# A minibinder for an HTH deoR-type domain-containing protein from Roseobacteraceae

Target sequence: MTTETPARRTKHPAEKPSPRTLGRMMGVVRKDRIAQVIREKGFMSSADLAEMFGVSEMTVRRDLSDLEERGDLRRTHGGAILSETCPPEPAPAPFFSDRQRENAEAKARIARKALSLARPQEMVALDIGTTVLELARLMVGDPARRIFSNNLRVAALETRAEVYMLGGKMRPAAMSLVGPVTMEQAGKLWFDVAFLGVSSITEGGIFDFCIEDAEIKRVYAARASRCVVLADQSKFDVNALVQVAGLERIHTLVTDAAPTGALAEALQAAGVEVIVAG

Starting binder: PTEAEADRVTEELMAAFMAEIRRQFRRLGERVRFLPAIGNIMRFRTSSGEVYELPVSPRQAAAYRRLLARQ

Co-folded model of the target and the binder:
Amino acid sequence: MTTETPARRTKHPAEKPSPRTLGRMMGVVRKDRIAQVIREKGFMSSADLAEMFGVSEMTVRRDLSDLEERGDLRRTHGGAILSETCPPEPAPAPFFSDRQRENAEAKARIARKALSLARPQEMVALDIGTTVLELARLMVGDPARRIFSNNLRVAALETRAEVYMLGGKMRPAAMSLVGPVTMEQAGKLWFDVAFLGVSSITEGGIFDFCIEDAEIKRVYAARASRCVVLADQSKFDVNALVQVAGLERIHTLVTDAAPTGALAEALQAAGVEVIVAG
Amino acid sequence: PTEAEADRVTEELMAAFMAEIRRQFRRLGERVRFLPAIGNIMRFRTSSGEVYELPVSPRQAAAYRRLLARQ
């Protein structure tokens, strides 16, 4: 049973979904779940996937082709394995005309609330990710702010703040700097607060898809007095490849909707403050 | 895969799909009530009164019924 407050209707409502749109939505959800199963098992045949998901092998082959084009996996004879390249965070598929706008608004609300969690003059680490970038946009106008980051998109912002870039090897897909140099530089610093993006948050902790990005996040979490996770509800209970940290390392979660179920219980048990950005 | 594993994965798919339906309609300001399946057709009603029907596979329909029975 959901306790969600209904979203307020806009004066210009989005077009209602057709049955065809609902079918495409099932396909997107199924593809994400297929990728997750492959991540868990390492390899899956098309026949096994078809049986597991209750669809035809032709449907599975189409899904695997789409996932391979996205870089999420590599097809083999009769199946698929996880891609060795770090996949980019998947772009949201357009299901409804307002989906892209709603996601941007949630990120903006989260960022505005998160801004109050960093006092001027504090040493702040800013991670990669679109929600963290929205926070960076709010912070860089204040000359009292001191920001450290491996996020090249932060480096591109016009700034009045002090912005220090952690160097290293560039990952073009994420526009991040990663590797041993980055980790060593971050490891020599102590941050008052680190703002982290995540691919997933579950009762088991916070997760990312890319090992190299996860390595930097681990250093931020280990070197910060307060670790603040910025995550909209689409990140709840999604499986991802690489654990960054257990929930005990997190001071605060800033999100757009209250977690429920096992995740909510685990966050409470770990002492994580959950802030819902209205 | 075993029959139990296929049932579990299918239930996870259907639960994820139902959650995504709730999320998408929430953006439109609507709540969703899932209704009993008719054959292999899952159904739901929006708070505005509209009923949506979507054909699913037999295994998906069974998973949907099990998810509804738990609520």

Every structure and binding outcome you'll meet here comes from computation, and none has been measured.

## The middle of helix 1 and its flanks

We begin with L13F and F17Y. After these swaps, the binder likely binds tighter. Both sit on its first helix. F13 keeps the leucine's partners on the target, M26, V29, R30 and F53, and may fill that space better. Y17 still rests on the target's M25 and M26, while its hydroxyl adds a hydrogen bond to the backbone of target L22. The pose shifts too, so we can't divide the credit. This becomes the reference, our best design so far.

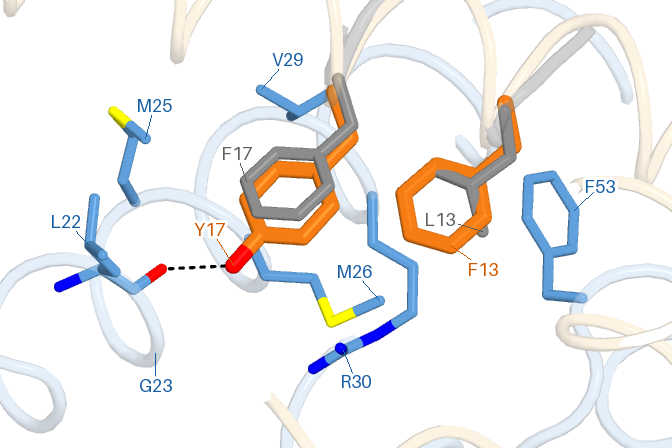
L13F and F17Y by target L22, M25, M26, V29, R30 and F53, with old side chains gray, new ones orange and target residues blue. These views use one predicted model apiece and draw its polar contacts as dashes; the text follows the consensus of the predictions, so the two can differ.

Step 2 is A6L with S48Y. This binder should bind far less avidly than the reference. On helix 1, L6 reaches the target's E51 as well as M52. But loop residue S48 was hydrogen-bonded to target K16, which tyrosine only grazes. The binder's S57 and R59 also lose hydrogen bonds to the target backbone, perhaps outweighing the added packing.

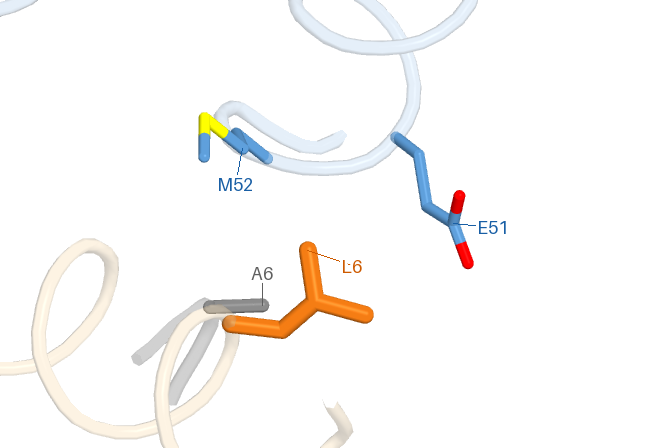
A6L beside target E51 and M52.

Introducing Q24Y and L54Y in step 3 leaves predicted affinity about unchanged. Q24, on helix 1, lay against the target's M25. Tyrosine extends that to P17 and T21 and hydrogen-bonds to the E15 backbone. On strand 3, Y54 keeps target L22 but trades P19 for G23 and M26. The pose shifts and the binder's S48 and Y52 lose hydrogen bonds, so gains and losses may cancel. We keep the reference.

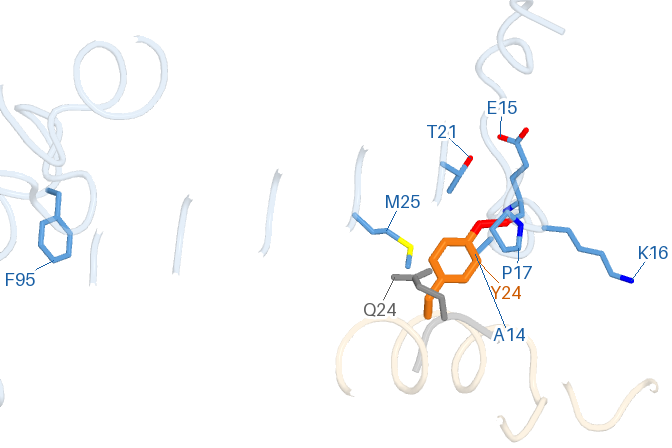
Q24Y among target E15, P17, T21 and M25.

For step 4, the Y17P and F25Y variant, we'd expect much weaker binding than the reference's. Y17 held the target's L22, M25 and M26, and F25 rested on its P17. Now there is no reliable pose to inspect. Proline disrupts helices, so it's my suspect, though F25Y may contribute.

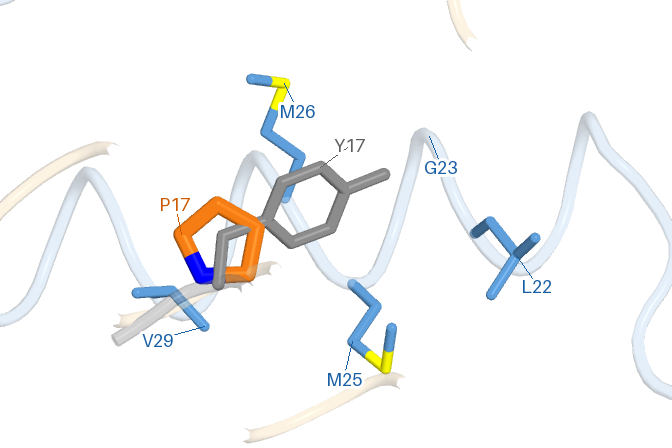
Y17P, laid onto the earlier pose, near target L22, M25 and M26.

Here's my read on step 5, F13Y with Y17F: probably a large loss in affinity. We've effectively moved a hydroxyl along the helix. Y13 keeps its neighbors and bonds to the backbone of target M26, while F17 gives up the bond to target L22. The binder's L54 also loses its packing. The two bonds don't seem interchangeable, perhaps because a hydroxyl is costly in the largely nonpolar site around position 13.

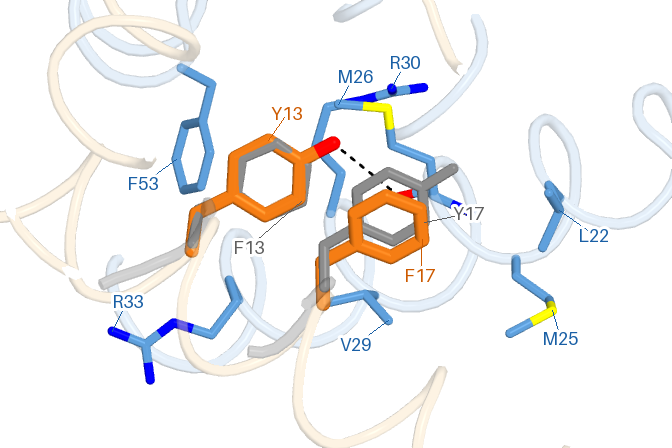
F13Y and Y17F beside target L22, M25, M26, V29, R30 and F53.

## Helix 2, strand 3 and the rim

Consider step 6, F13R and Q60M. Relative to the reference, predicted affinity is sharply lowered, and the model can't place the binder with confidence. Arginine would put a positive charge where the ring lay among the target's M26, V29 and F53, close to its positive R30. On helix 2, methionine can't make glutamine's hydrogen bond to the backbone of target F53. Either could be costly.

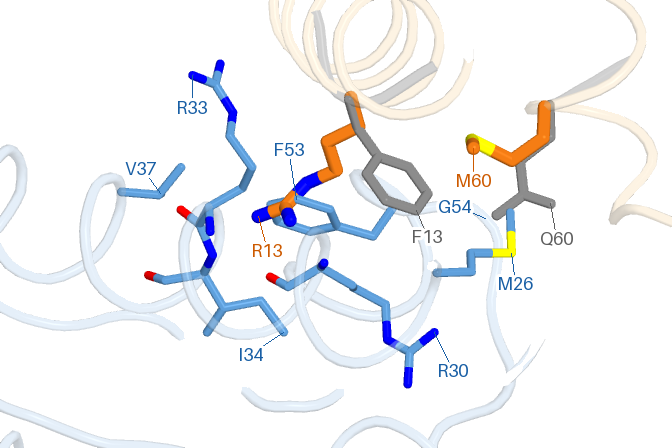
F13R and Q60M, laid onto the earlier pose, near target M26, R30, F53 and G54.

After step 7, E50D and R70A, the binder likely binds as before. On strand 3, the shorter aspartate preserves the salt bridge to the target's K16, so either acid seems to serve. Position 70, on helix 2, has no lasting contact with either side chain. Neither swap is kept.

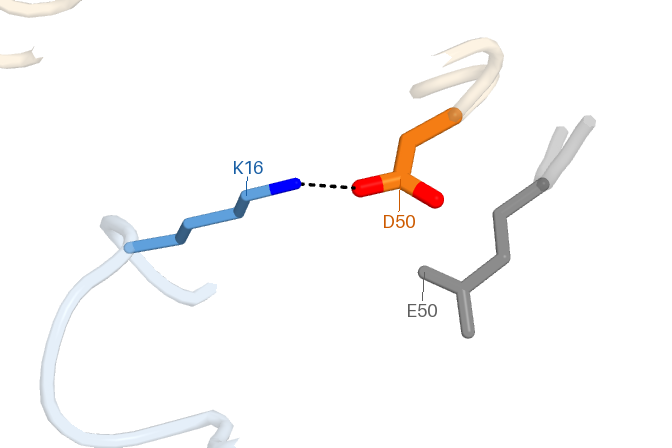
E50D beside target K16.

Step 8's binder, with I21D and L28K on helix 1, should bind less avidly than the reference. I21 lay against the target's M25, and aspartate scarcely reaches it. K28 exchanges leucine's packing on target K16 for a hydrogen bond to the E15 backbone. The binder's Y17 also loses its bond to target L22. Charges seem a poor trade for nonpolar contact here.

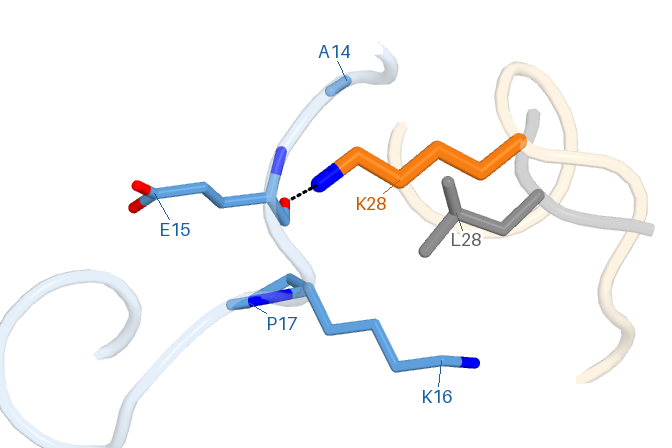
L28K beside target A14, E15, K16 and P17.

## Along the length of helix 1

Introducing T10A and Q24Y in step 9 increases predicted affinity. T10 was hydrogen-bonded to the backbone of target M52, which alanine only brushes. Y24 again adds the target's P17 to M25 and bonds to the E15 backbone, and the pose shifts. That broader contact is an appealing explanation, but Q24Y brought no net gain alongside L54Y, so its partner swap seems to matter. Both swaps enter the new reference.

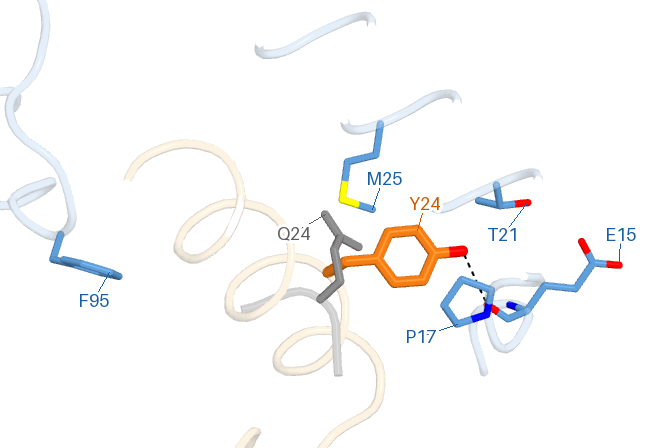
Q24Y against target E15, P17, T21 and M25.

For step 10, L28V with E50L, we'd expect binding far weaker than the reference's. No dependable pose emerges. L28 touched the target's A14 and K16, and valine has less reach, while leucine at position 50 cannot form the salt bridge to K16. Both swaps plausibly loosen the hold on the same target loop.

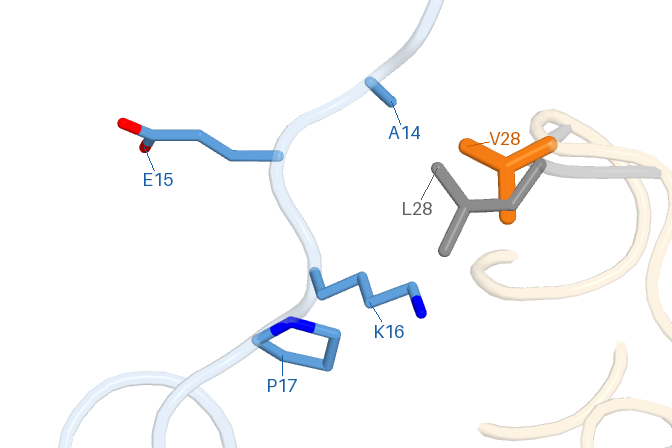
L28V, laid onto the earlier pose, near target A14 and K16.

My read on step 11, A10F and Y17F, is a probable loss in affinity. Where alanine skimmed the target's M52, F10 leans on its F53. F17 stays on target M25 and M26 but can't bond to L22, and the binder's S57 lets go of target G54. The added ring apparently doesn't make up for those losses.

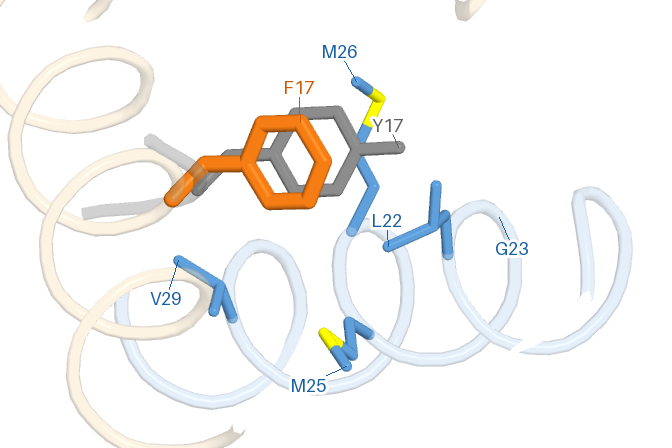
Y17F by target L22, M25 and M26.

Consider F13Y and Y17F again in step 12, now on the updated reference. Predicted affinity is greatly lowered. Once more, Y13 gains a bond to the backbone of target M26 while F17 loses the one to L22. This time the binder's S57 and R59 lose hydrogen bonds too. In both backgrounds, then, the predictions prefer the hydroxyl at position 17.

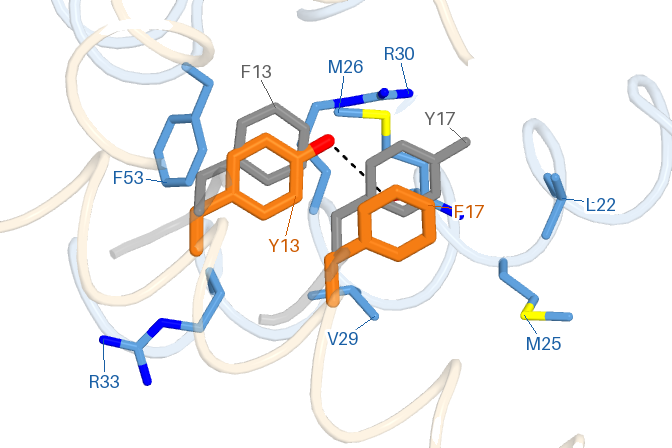
F13Y and Y17F amid target L22, M26, V29, R30, R33 and F53.

After step 13, A16V and Y24S, the binder likely binds much more loosely. Position 16 moves its contact from the target's R33 to V29. Serine at 24 loses the bond to target E15 and hardly reaches P17 and M25. Giving up the ring's broad surface could explain this, though the valine may share the blame.

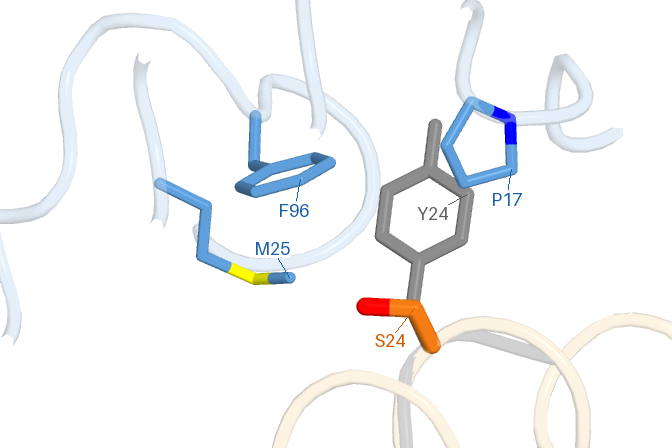
Y24S near target P17, M25 and F96, with the old binder laid onto the new pose.

With R8Q and A16M, step 14's binder should bind far less avidly than the reference. Glutamine removes a positive charge near the target's K41 and makes no lasting contact. M16 touches target V29 as well as R33. Those local changes don't explain the result. Farther away, the binder's A6 and S57 lose their hold on target M52 and G54, so a bulkier residue at 16 might disturb the seating.

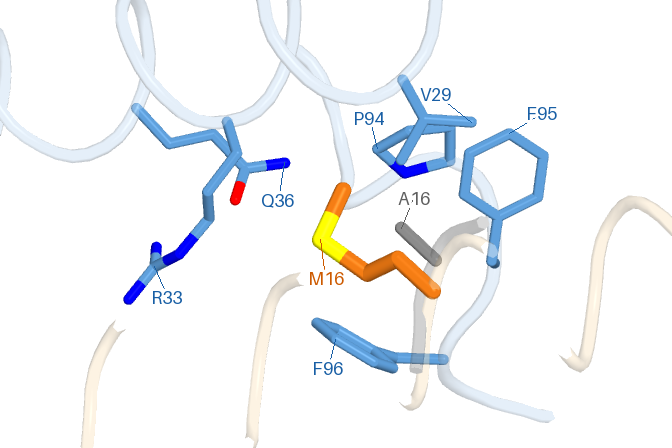
A16M near target V29 and R33.

## The two helices

Introducing A63G and L67A in step 15 increases predicted affinity. Both lie on helix 2, and neither position holds a contact with the target, before or after. Nearby, the binder's R59 moves its packing from target M52 to G54, and Q60 gains a hydrogen bond to the G54 backbone. Smaller residues may let the helix settle differently, but that's an inference. This is our new reference.

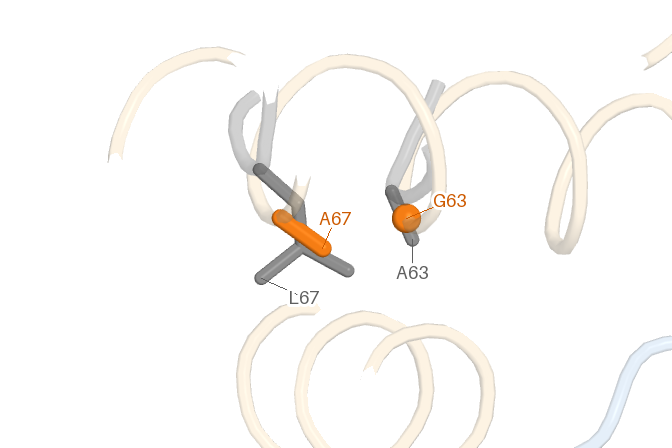
A63G and L67A, with the old binder laid onto the new pose and no target residue close enough to draw.

For step 16, A10V with Y17G, we'd expect weaker binding than the reference's. V10 only skims the target's M52 and F53. Glycine gives up tyrosine's bond to target L22 and its packing on M25, leaving faint contact with M26 and V29. The pose shifts, and the binder's R59 loses a salt bridge to target E51. The missing ring is a plausible cause.

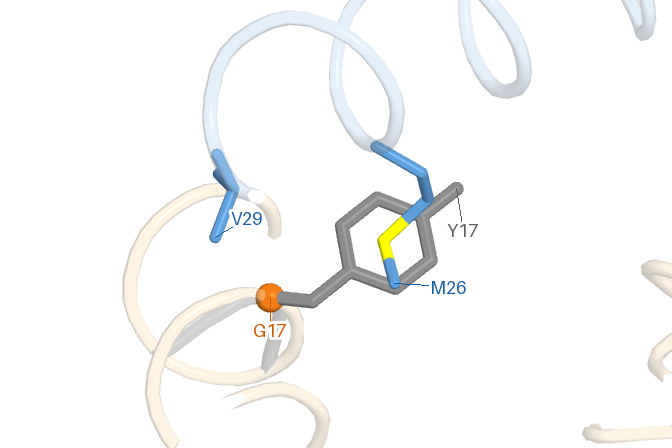
Y17G near target M26 and V29, with the old binder laid onto the new pose.

Here's my read on step 17, T2M and Y17I: probably a large loss in affinity. In the opening loop, M2 grazes the target's D48 and M52, which threonine didn't hold, while the binder's P1 loses both. I17 sits on target M26 and V29, abandoning M25 and the bond to L22. Nonpolar bulk alone seems a poor substitute for tyrosine, though the loop swap may also count.

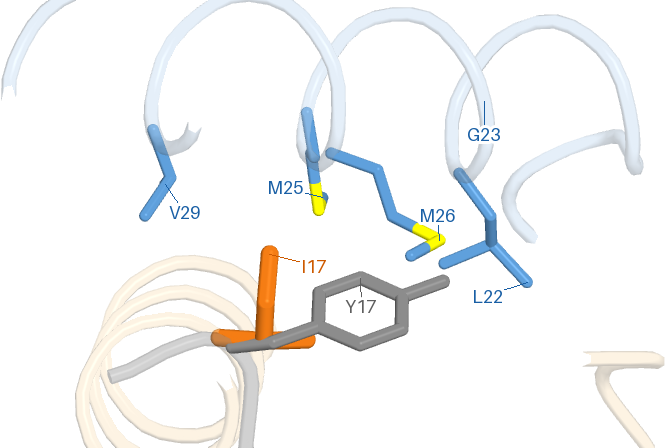
Y17I beside target L22, M25, M26 and V29.

## The whole interface

The best design comes from step 15 and carries T10A, L13F, F17Y, Q24Y, A63G and L67A. It is predicted to bind far better than the start, with a confidently modelled interface.

Final binder: PTEAEADRVAEEFMAAYMAEIRRYFRRLGERVRFLPAIGNIMRFRTSSGEVYELPVSPRQAAGYRRALARQ

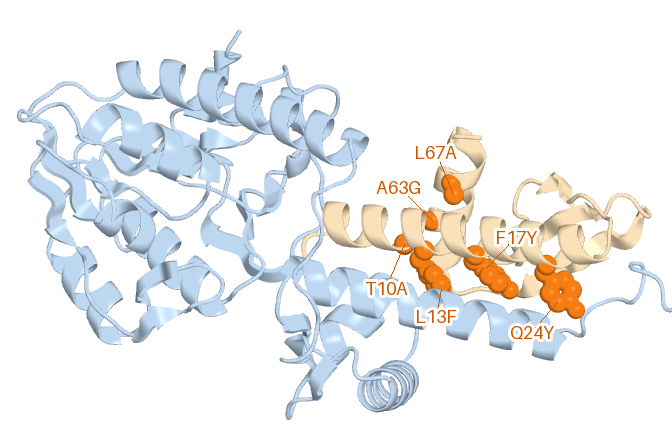
The final complex, with the target pale blue, the binder pale orange and side chains that differ from the start as orange spheres.

So what does this target want? Remember that the swaps came in pairs, so individual preferences are inferred. The predictions favor aromatic rings along binder helix 1. Phenylalanine at 13 fits among the target's M26, V29, R30 and F53. Tyrosine at 17 covers target M25 and M26 while bonding to the L22 backbone. Tyrosine at 24 spreads over target P17, T21 and M25, though its bond to E15 doesn't persist in the final model.

Around that core, they favor keeping nonpolar residues at binder positions 21 and 28, an acid at 50 facing target K16, and alanine at 10 and 16. The binder's S57, R59 and Q60 supply hydrogen bonds to the target backbone at E51, F53 and G54, with small residues favored farther along helix 2, at 63 and 67.

The predictions argue against a hydroxyl or positive charge at binder position 13, extra bulk at 16, charges at 21 and 28, and shrinking the ring at 24. Most consistently, they favor leaving Y17 in place, since every variant that replaces it is predicted to bind more weakly.